A nanobody against a DUF7674 domain from Cytophagales

The target is a DUF7674 domain-containing protein from Cytophagales, and the sequence used here may be one domain of it. The binder is a nanobody, a single antibody domain that makes contact mostly through three loops, CDR1, CDR2 and CDR3. Every structure and every binding outcome below is computed; nothing here has been measured.

Target sequence: MKNEISRNELLNILANRIPEARREFMRMPDQLSVAAILNKLFDITASLISQHKFRVVKRCLLVAEDLLKEGDHDIRTSLKTVYMYRLATLLYKRDAQSEFVHFLLPIGLRTEFHRNTYPDE
Starting nanobody: QVQLVESGGALVQPGGSLRLSCAASGFTVRDDILRWYRQAPGKEREWVAGMLANSDPTSYEDSVKGRFTISRDDARNTVYLQMNSLKPEDTAVYYCNVDRDPDYWGQGTQVTVSS

Here is the predicted structure of the unmutated complex.
Amino acid sequence: MKNEISRNELLNILANRIPEARREFMRMPDQLSVAAILNKLFDITASLISQHKFRVVKRCLLVAEDLLKEGDHDIRTSLKTVYMYRLATLLYKRDAQSEFVHFLLPIGLRTEFHRNTYPDE
Amino acid sequence: QVQLVESGGALVQPGGSLRLSCAASGFTVRDDILRWYRQAPGKEREWVAGMLANSDPTSYEDSVKGRFTISRDDARNTVYLQMNSLKPEDTAVYYCNVDRDPDYWGQGTQVTVSS
């Protein structure tokens, strides 16, 4: 039994957890880096936020939360440095769309958002 | 058969108030993300207000914030938009929307704000 999610499982997990984006993930080349895959996840998340599709945004945030908890080192690192960095940059405005996302953030992602918004000096 | 039916649109003078209703049938709105959109002539349909599922959080487009209030009555399976301090710029067809795949849409109700 595996203890952590690996790179080779990542695309299938994303496609299964976010059915509305299955086609986008299943078309990605098998050899892409974790960072590239998580950049795609962010692009999809941001597009859905702009479309007010918060039911699907919630799915994106929940799978990102699980990757933060259960991913291997490369996945956890890329989630923080790629996905959460870009999400925090998008949400700092506190506009109407971002208010819903702030409410929807699971605890692990909320912690990472705080680190990106209020870094130590 | 899923249906959303808006009502309450009217002609009103600037500064007036209207309450729009959106009656749902064929499903229950209790667990759904609910939205109001509007479309002025010659413009793209734009989001106005939203309410998340299973809770109170609401959010509004900046130009209506403080004047419009989205709400729901789960017992009546109905979504509301209370519109106060109406302006000519609020003139549009207003649509009720439920976040599904694909979304459920009503047919719209006309609101006209004219001096």

Residues are numbered sequentially along each chain, not by an antibody scheme. The target site has two characters. One is greasy and mostly helical: F54, A96, F100, F103 and L104. The other is charged: K53 and R55 are basic, while E20 and E99 are acidic. In the starting model, binder L52 and P57 in CDR2 lie against the greasy part, and binder S59 hydrogen-bonds to target E99 and the backbone of A96. Binder W47, from the framework, covers H52 and A96. In CDR1, I33 touches F54 and R55, and R35 reaches H52 but sits near the like-charged K53. In CDR3, D99 and D103 form salt bridges to the basic residues. Each variant below is compared with the working design, the best one so far.

Variant 1. Logged: D32E, D99E and R100K. Predicted affinity for the target: improved, so all three substitutions carry forward. In CDR1, D32 had no steady target contact, whereas E32 forms a salt bridge with target R55. In CDR3, D99 had salt bridges to K53 and R55; E99 instead packs against K53, F54 and R55, and its side chain still hydrogen-bonds to the backbone of F54 and R55. R100 gave a backbone hydrogen bond to K53, and K100 only grazes that residue. The longer acid at position 32 probably helps by reaching R55, but the three changes can't be separated.

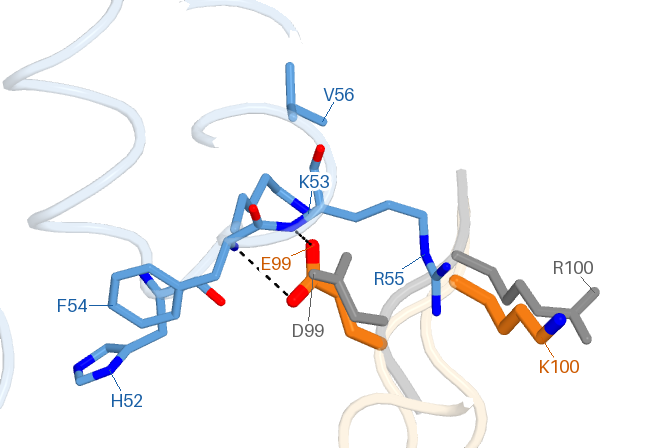
Close-up of D99E and R100K near target residues K53, F54 and R55, with the old side chains in gray, the new ones in orange and the target's residues in blue. These views use one predicted model apiece and draw its polar contacts as dashes; only those that persist from model to model count as bonds in the text.

Variant 2. Regarding the target, the L52H variant is predicted to be a far worse binder than the working design, so L52 stays. This CDR2 leucine packs against target F100 and L104. With histidine, the model finds no settled placement on the target, so there are no new contacts to compare. A likely reason is polarity: histidine is a poorer match than leucine for such a greasy surface.

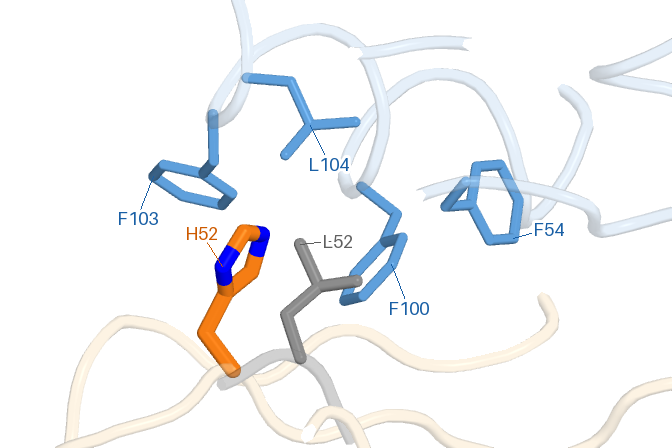
Close-up of L52H beside target residues F54, F100, F103 and L104.

Variant 3. The variant with E32K, G50A and L52I should, by prediction, bind the target far less avidly than the working design, and none of the three is kept. E32 had its salt bridge with target R55, G50 lay at the edge of F100, and L52 packed against F100 and L104. The variant has no dependable modelled pose. E32K places a positive charge where a negative one faced R55, which plausibly hurts, though the trio doesn't show how much each change matters.

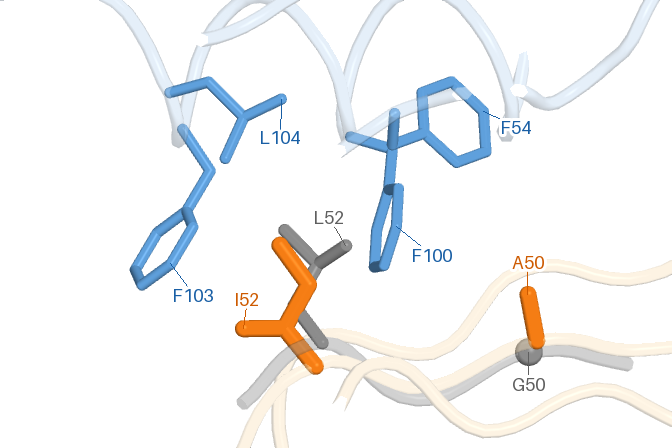
Close-up of L52I and G50A beside target residues F54, F100, F103 and L104.

Variant 4. Entry type: variant. Change: L52S, S59Y and K100G. Predicted verdict: strongly destabilizing for binding, and the working design stands. L52 supplied greasy contact with F100 and L104, S59 hydrogen-bonded to the backbone of A96 while touching F100, and K100 made only slight contact with K53. No trustworthy pose replaces these. Serine at 52 is small and polar, so lost greasy contact is a reasonable suspicion, but the substitutions were made together and share the result.

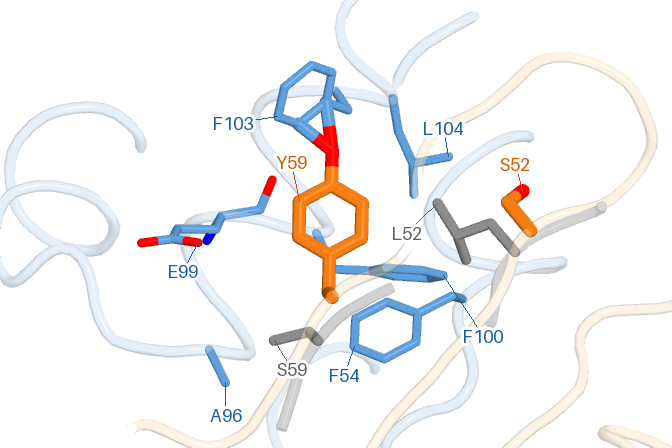
Close-up of S59Y and L52S beside target residues A96, E99, F100 and F103.

Variant 5. Predicted binding after L52I is much weaker, and L52 is retained. Here the substitution stands alone, so the predicted loss belongs to it. Leucine and isoleucine are equally greasy and nearly the same size, so polarity can't be the explanation. They differ in shape, since isoleucine branches closer to the backbone, and that may spoil the fit against F100 and L104. Without a settled pose for the variant, this remains a guess.

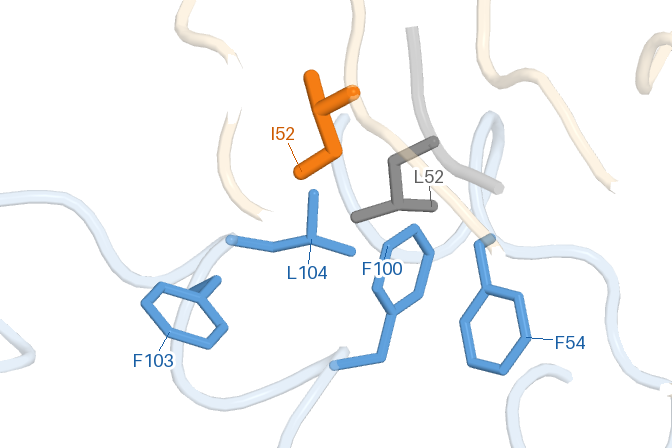
Close-up of L52I beside target residues F54, F100, F103 and L104.

Variant 6. Logged: E32Y, L52I and S59V. Predicted affinity for the target: far worse, so the working design is unchanged. E32 was paired with target R55, L52 packed against F100 and L104, and S59 held the backbone of A96 and touched F100. The model can't place the variant with any confidence. L52I alone already predicts a large loss, so it may account for much of this one. Tyrosine also gives up the acid's charge and valine the serine's hydrogen bond, but their shares are unknown.

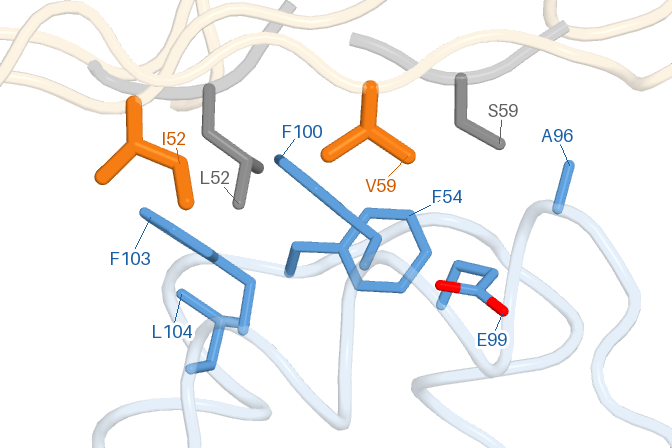
Close-up of S59V and L52I beside target residues A96, E99, F100 and F103.

Variant 7. Regarding the target, the variant with I33V and P57F is predicted to be a better binder than the working design, and both substitutions carry forward. In CDR1, I33 touched F54 and R55, while the smaller V33 touches only R55. In CDR2, P57 reached F103 alone, and F57 packs against target E99, F100 and F103. Nearby, W47 gains F100 and L52 gains F54 and F103, although S59 loses its hydrogen bond to the backbone of A96. The added aromatic surface at 57 is the likelier source of the gain, but the pair was not tested separately.

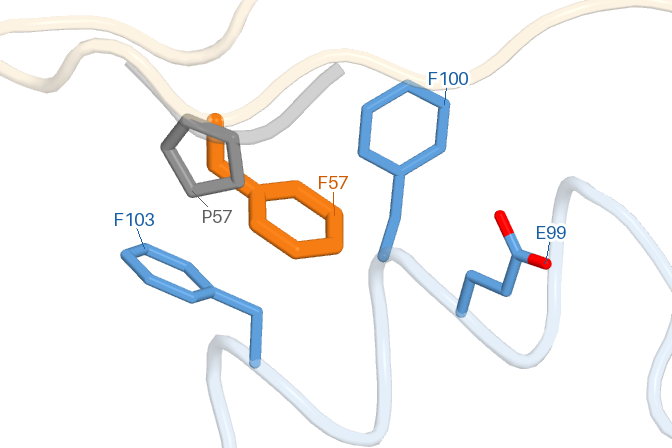
Close-up of P57F beside target residues E99, F100 and F103.

Variant 8. The variant with V33Y and L52K should, by prediction, bind the target about as the working design does, so it is not adopted. Y33 touches F54, R55 and F100, where V33 had only R55. K52 still lies along F100, F103 and L104, though it loses F54. S59 regains its hydrogen bond to the backbone of A96, while R35 drops H52, W47 drops F100 and S55 drops F103. Tyrosine's added aromatic contact may offset the cost of a charged residue at 52, but only the pair was tested.

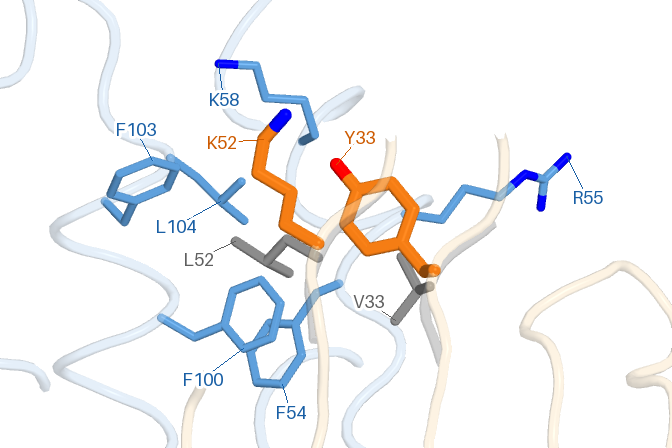
Close-up of L52K and V33Y beside target residues F54, R55, F100 and F103.

Variant 9. Entry type: variant. Change: D31L, L52Y and F57Y. Predicted verdict: strongly destabilizing for binding, and the working design holds. The backbone of D31 hydrogen-bonds to R55, L52 packs against F54, F100, F103 and L104, and F57 covers target E99, F100 and F103. The variant gets no reliable pose, so the model doesn't show which contacts fail. Tyrosine is bulkier than leucine and more polar than phenylalanine, so crowding or polarity in the greasy patch could contribute.

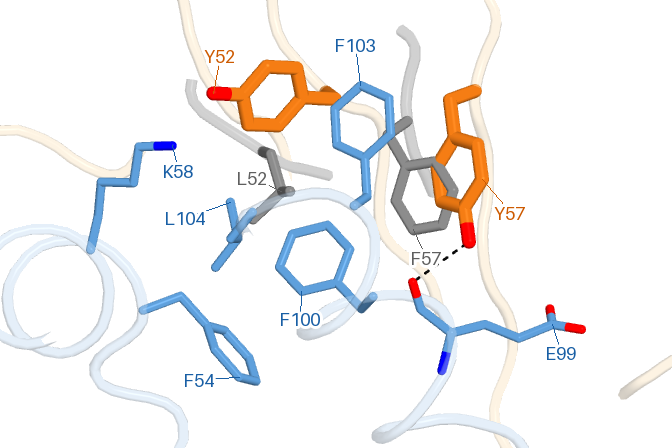
Close-up of L52Y and F57Y beside target residues F54, E99, F100 and F103.

Variant 10. Predicted binding after F57L, T58N and K100L is much weaker, so none of these is kept. This variant does have a modelled pose. L57 keeps F100 and F103 but loses target E99, N58 just brushes E99 and F100, and L100 has no steady partner where K100 sat near the like-charged R55. Elsewhere, V33 loses R55, W47 loses F100, and binder E99 loses a hydrogen bond to the backbone of V56. Leucine's smaller, non-aromatic side chain may cover the patch less well, though the other two changes could matter as much.

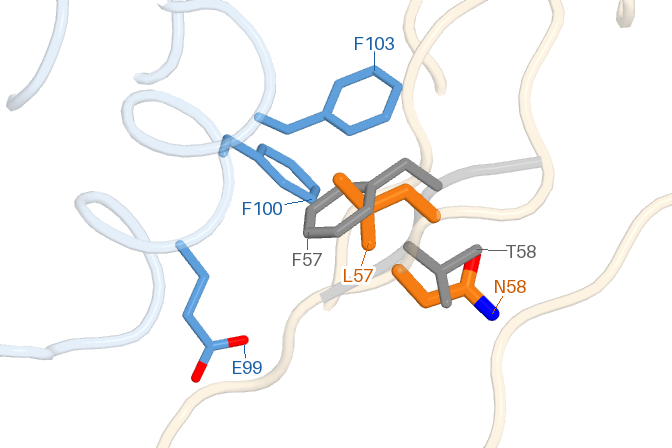
Close-up of F57L and T58N beside target residues E99, F100 and F103.

Variant 11. Logged: D31W. Predicted affinity for the target: worsened, so D31 stays. The backbone hydrogen bond from position 31 to R55 survives, as it doesn't depend on the side chain. The one recorded loss is at S55, which no longer packs against F103. Tryptophan itself gains no contact with the target, so its large aromatic surface goes unused, and the contacts only partly explain the drop.

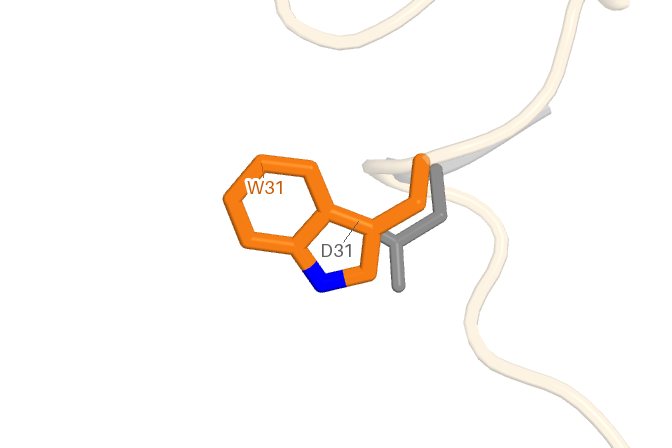
Close-up of D31W, with no target residue near enough to be drawn.

Variant 12. Regarding the target, the R35H variant is predicted to be a better binder than the working design, and H35 carries forward. Both side chains hydrogen-bond to the backbone of target H52, but R35 packed against H52 while H35 packs against F54. S59 recovers its hydrogen bond to the backbone of A96. On the other side, L52 loses F54, binder E99 loses the backbone of V56, and D101 comes near the like-charged E20. The aromatic ring of histidine probably suits F54, and here the substitution stands alone.

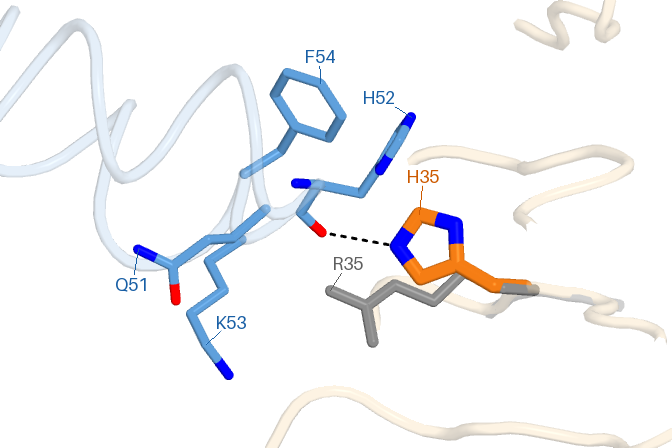
Close-up of R35H beside target residues H52, K53 and F54.

Variant 13. The variant with G50R, S55K and E99N should, by prediction, bind the target far less avidly than the working design, which is unchanged. G50 sat at the margin of F100, S55 packed against F103, and binder E99 lay along K53, F54 and R55 while hydrogen-bonding to the backbone of the last two. No credible pose emerges for the variant. Asparagine lacks the negative charge that suits the basic K53 and R55, a plausible part of the loss, but the three changes can't be ranked.

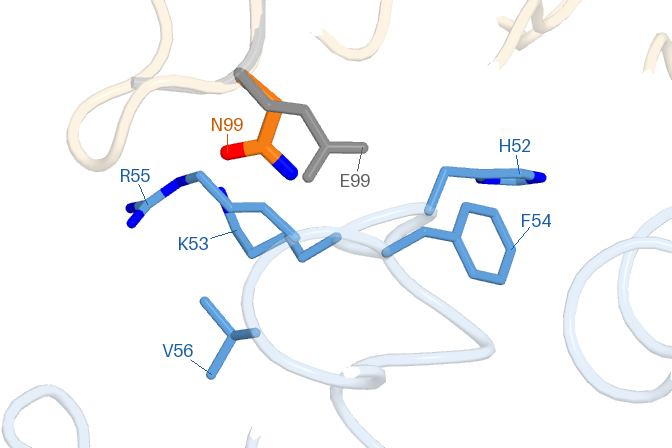
Close-up of E99N beside target residues K53, F54 and R55, with the variant laid onto the earlier design's pose.

Variant 14. Entry type: variant. Change: S55N. Predicted verdict: destabilizing for binding, so S55 remains. Serine packs against F103, and asparagine does too, with no other change recorded. The contacts therefore don't explain the result. Asparagine is larger, and the spot may have little room to spare, but that is only an inference.

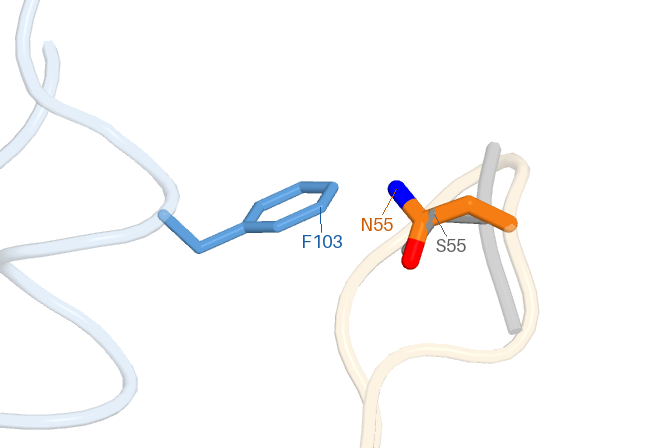
Close-up of S55N beside target residue F103.

Variant 15. Predicted binding after T58I, S59I and E99F is much weaker, and all three are dropped. T58 barely met F100. S59 hydrogen-bonded to target E99 and the backbone of A96 and packed against A96 and F100, while binder E99 held K53, F54 and R55. The variant's placement is too uncertain to read. Isoleucine can't make the side-chain hydrogen bonds of serine, and phenylalanine has no charge to offer the basic residues, so lost polar contacts are a fair suspicion for the group.

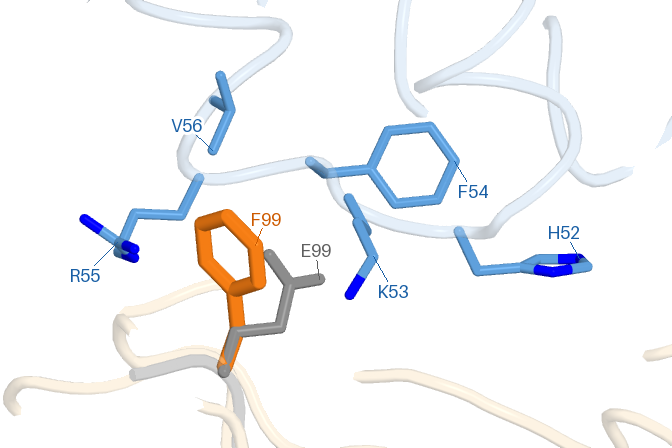
Close-up of E99F beside target residues K53, F54 and R55, with the variant laid onto the earlier design's pose.

Variant 16. Logged: S55I and K100R. Predicted affinity for the target: worsened, so the working design stays. S55 packed against F103, and I55 hardly meets it. K100 gave a backbone hydrogen bond to R55, while R100 has none and sits near that like-charged residue. V33 and L52 gain F54, and binder E99 gains a backbone hydrogen bond to R55, but W47 loses A96 and F100, and L52 loses F100. The thinner cover over F100 may outweigh the gains, with neither substitution singled out.

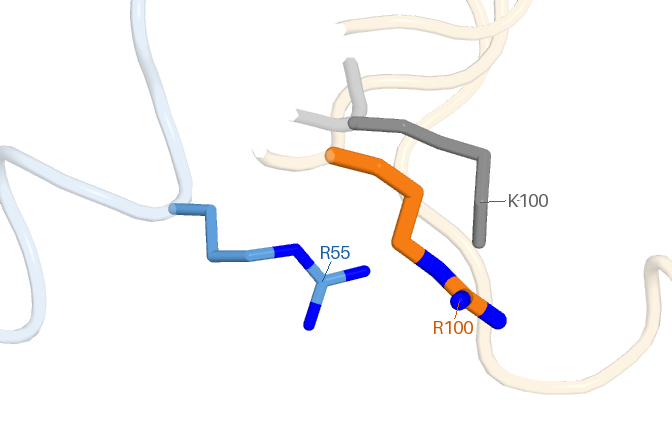
Close-up of K100R beside target residue R55.

Variant 17. Regarding the target, the variant with H35T, K100Q and D103Q is predicted to be a far worse binder than the working design, so none is adopted. H35 hydrogen-bonded to the backbone of H52 and packed against F54, K100 gave its backbone hydrogen bond to R55, and D103 formed a salt bridge with K53. The model offers no firm pose in exchange. Glutamine is neutral, so D103Q removes the charge that paired with K53, a likely contributor among the three.

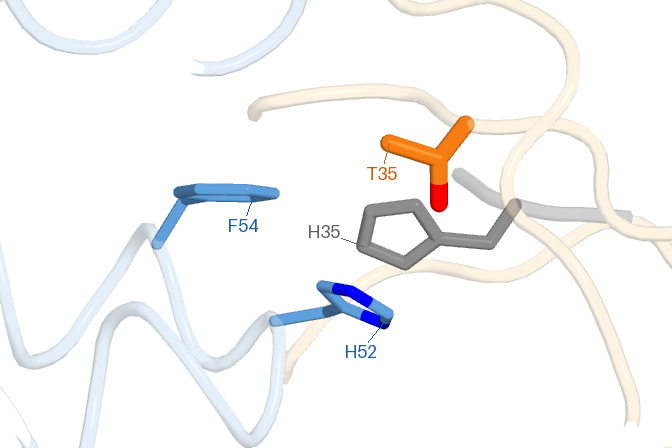
Close-up of H35T beside target residues H52 and F54.

Variant 18. The variant with T58L and K100W should, by prediction, bind the target far less avidly than the working design, and neither substitution is kept. L58 grazes F100 just as T58 did. K100 had a backbone hydrogen bond to R55, and W100 has no steady contact. Binder E99 gains a backbone hydrogen bond to R55, but S59 loses both its hydrogen bond to the backbone of A96 and its packing there. Loss of the S59 anchor may be part of the cost; the contacts don't say which substitution causes it.

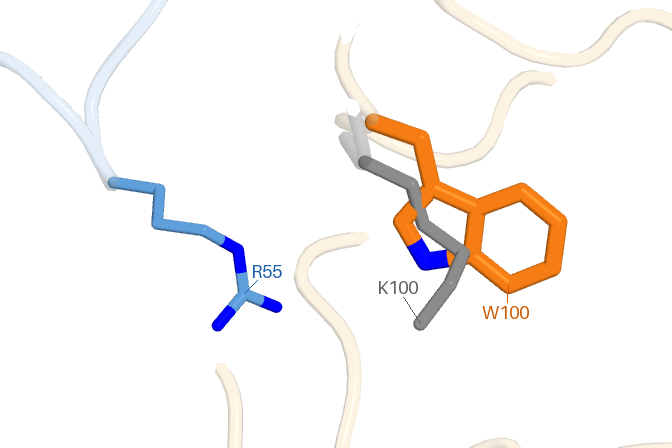
Close-up of K100W beside target residue R55.

The best design is therefore the one reached with R35H. It carries D32E, I33V, R35H, P57F, D99E and R100K, and is predicted to bind far better than the starting nanobody.

Final nanobody: QVQLVESGGALVQPGGSLRLSCAASGFTVRDEVLHWYRQAPGKEREWVAGMLANSDFTSYEDSVKGRFTISRDDARNTVYLQMNSLKPEDTAVYYCNVEKDPDYWGQGTQVTVSS

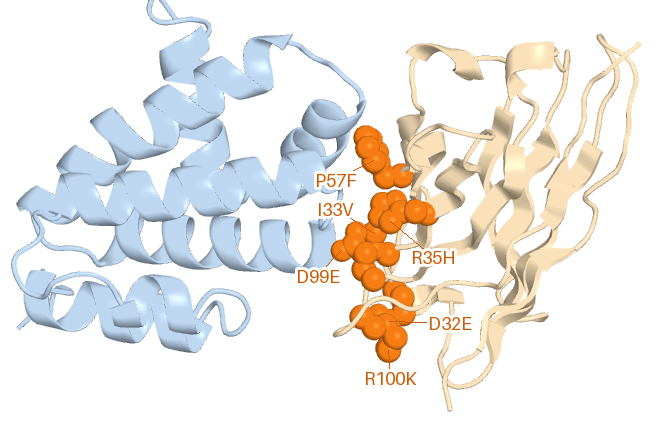
The whole final complex, with the target in pale blue, the binder in pale orange and the side chains that differ from the start shown as orange spheres.

What does this target want from a binder? The predictions favor a greasy CDR2 set against F100, F103 and L104. Position 52 is the clearest case: leucine is preferred, and histidine or isoleucine alone is predicted to cost a great deal. Lysine was tolerated only alongside V33Y. At 57, phenylalanine is favored for its aromatic cover, though it arrived with I33V, and leucine and tyrosine failed only in company. At 55, a small serine is favored; asparagine alone is predicted to weaken binding.

Around that patch, the predictions favor precise polar contacts. Serine at 59 can bond to target E99 and the backbone of A96, and every variant that replaced it fared far worse, always with other changes present. Histidine at 35 is supported by a test of its own, as it serves both the backbone of H52 and the ring of F54.

Facing K53 and R55, the predictions favor acids: glutamate at 99 and 32, and aspartate at 103. The evidence is softer here, because these positions changed only in groups. Keeping D31 is also favored, since tryptophan alone was predicted to do worse. Lysine at 100 looks worth leaving, although its replacements were never tested alone. What to avoid, on these predictions, is polar or reshaped side chains at 52, bulk at 55, and the loss of negative charge near the basic residues.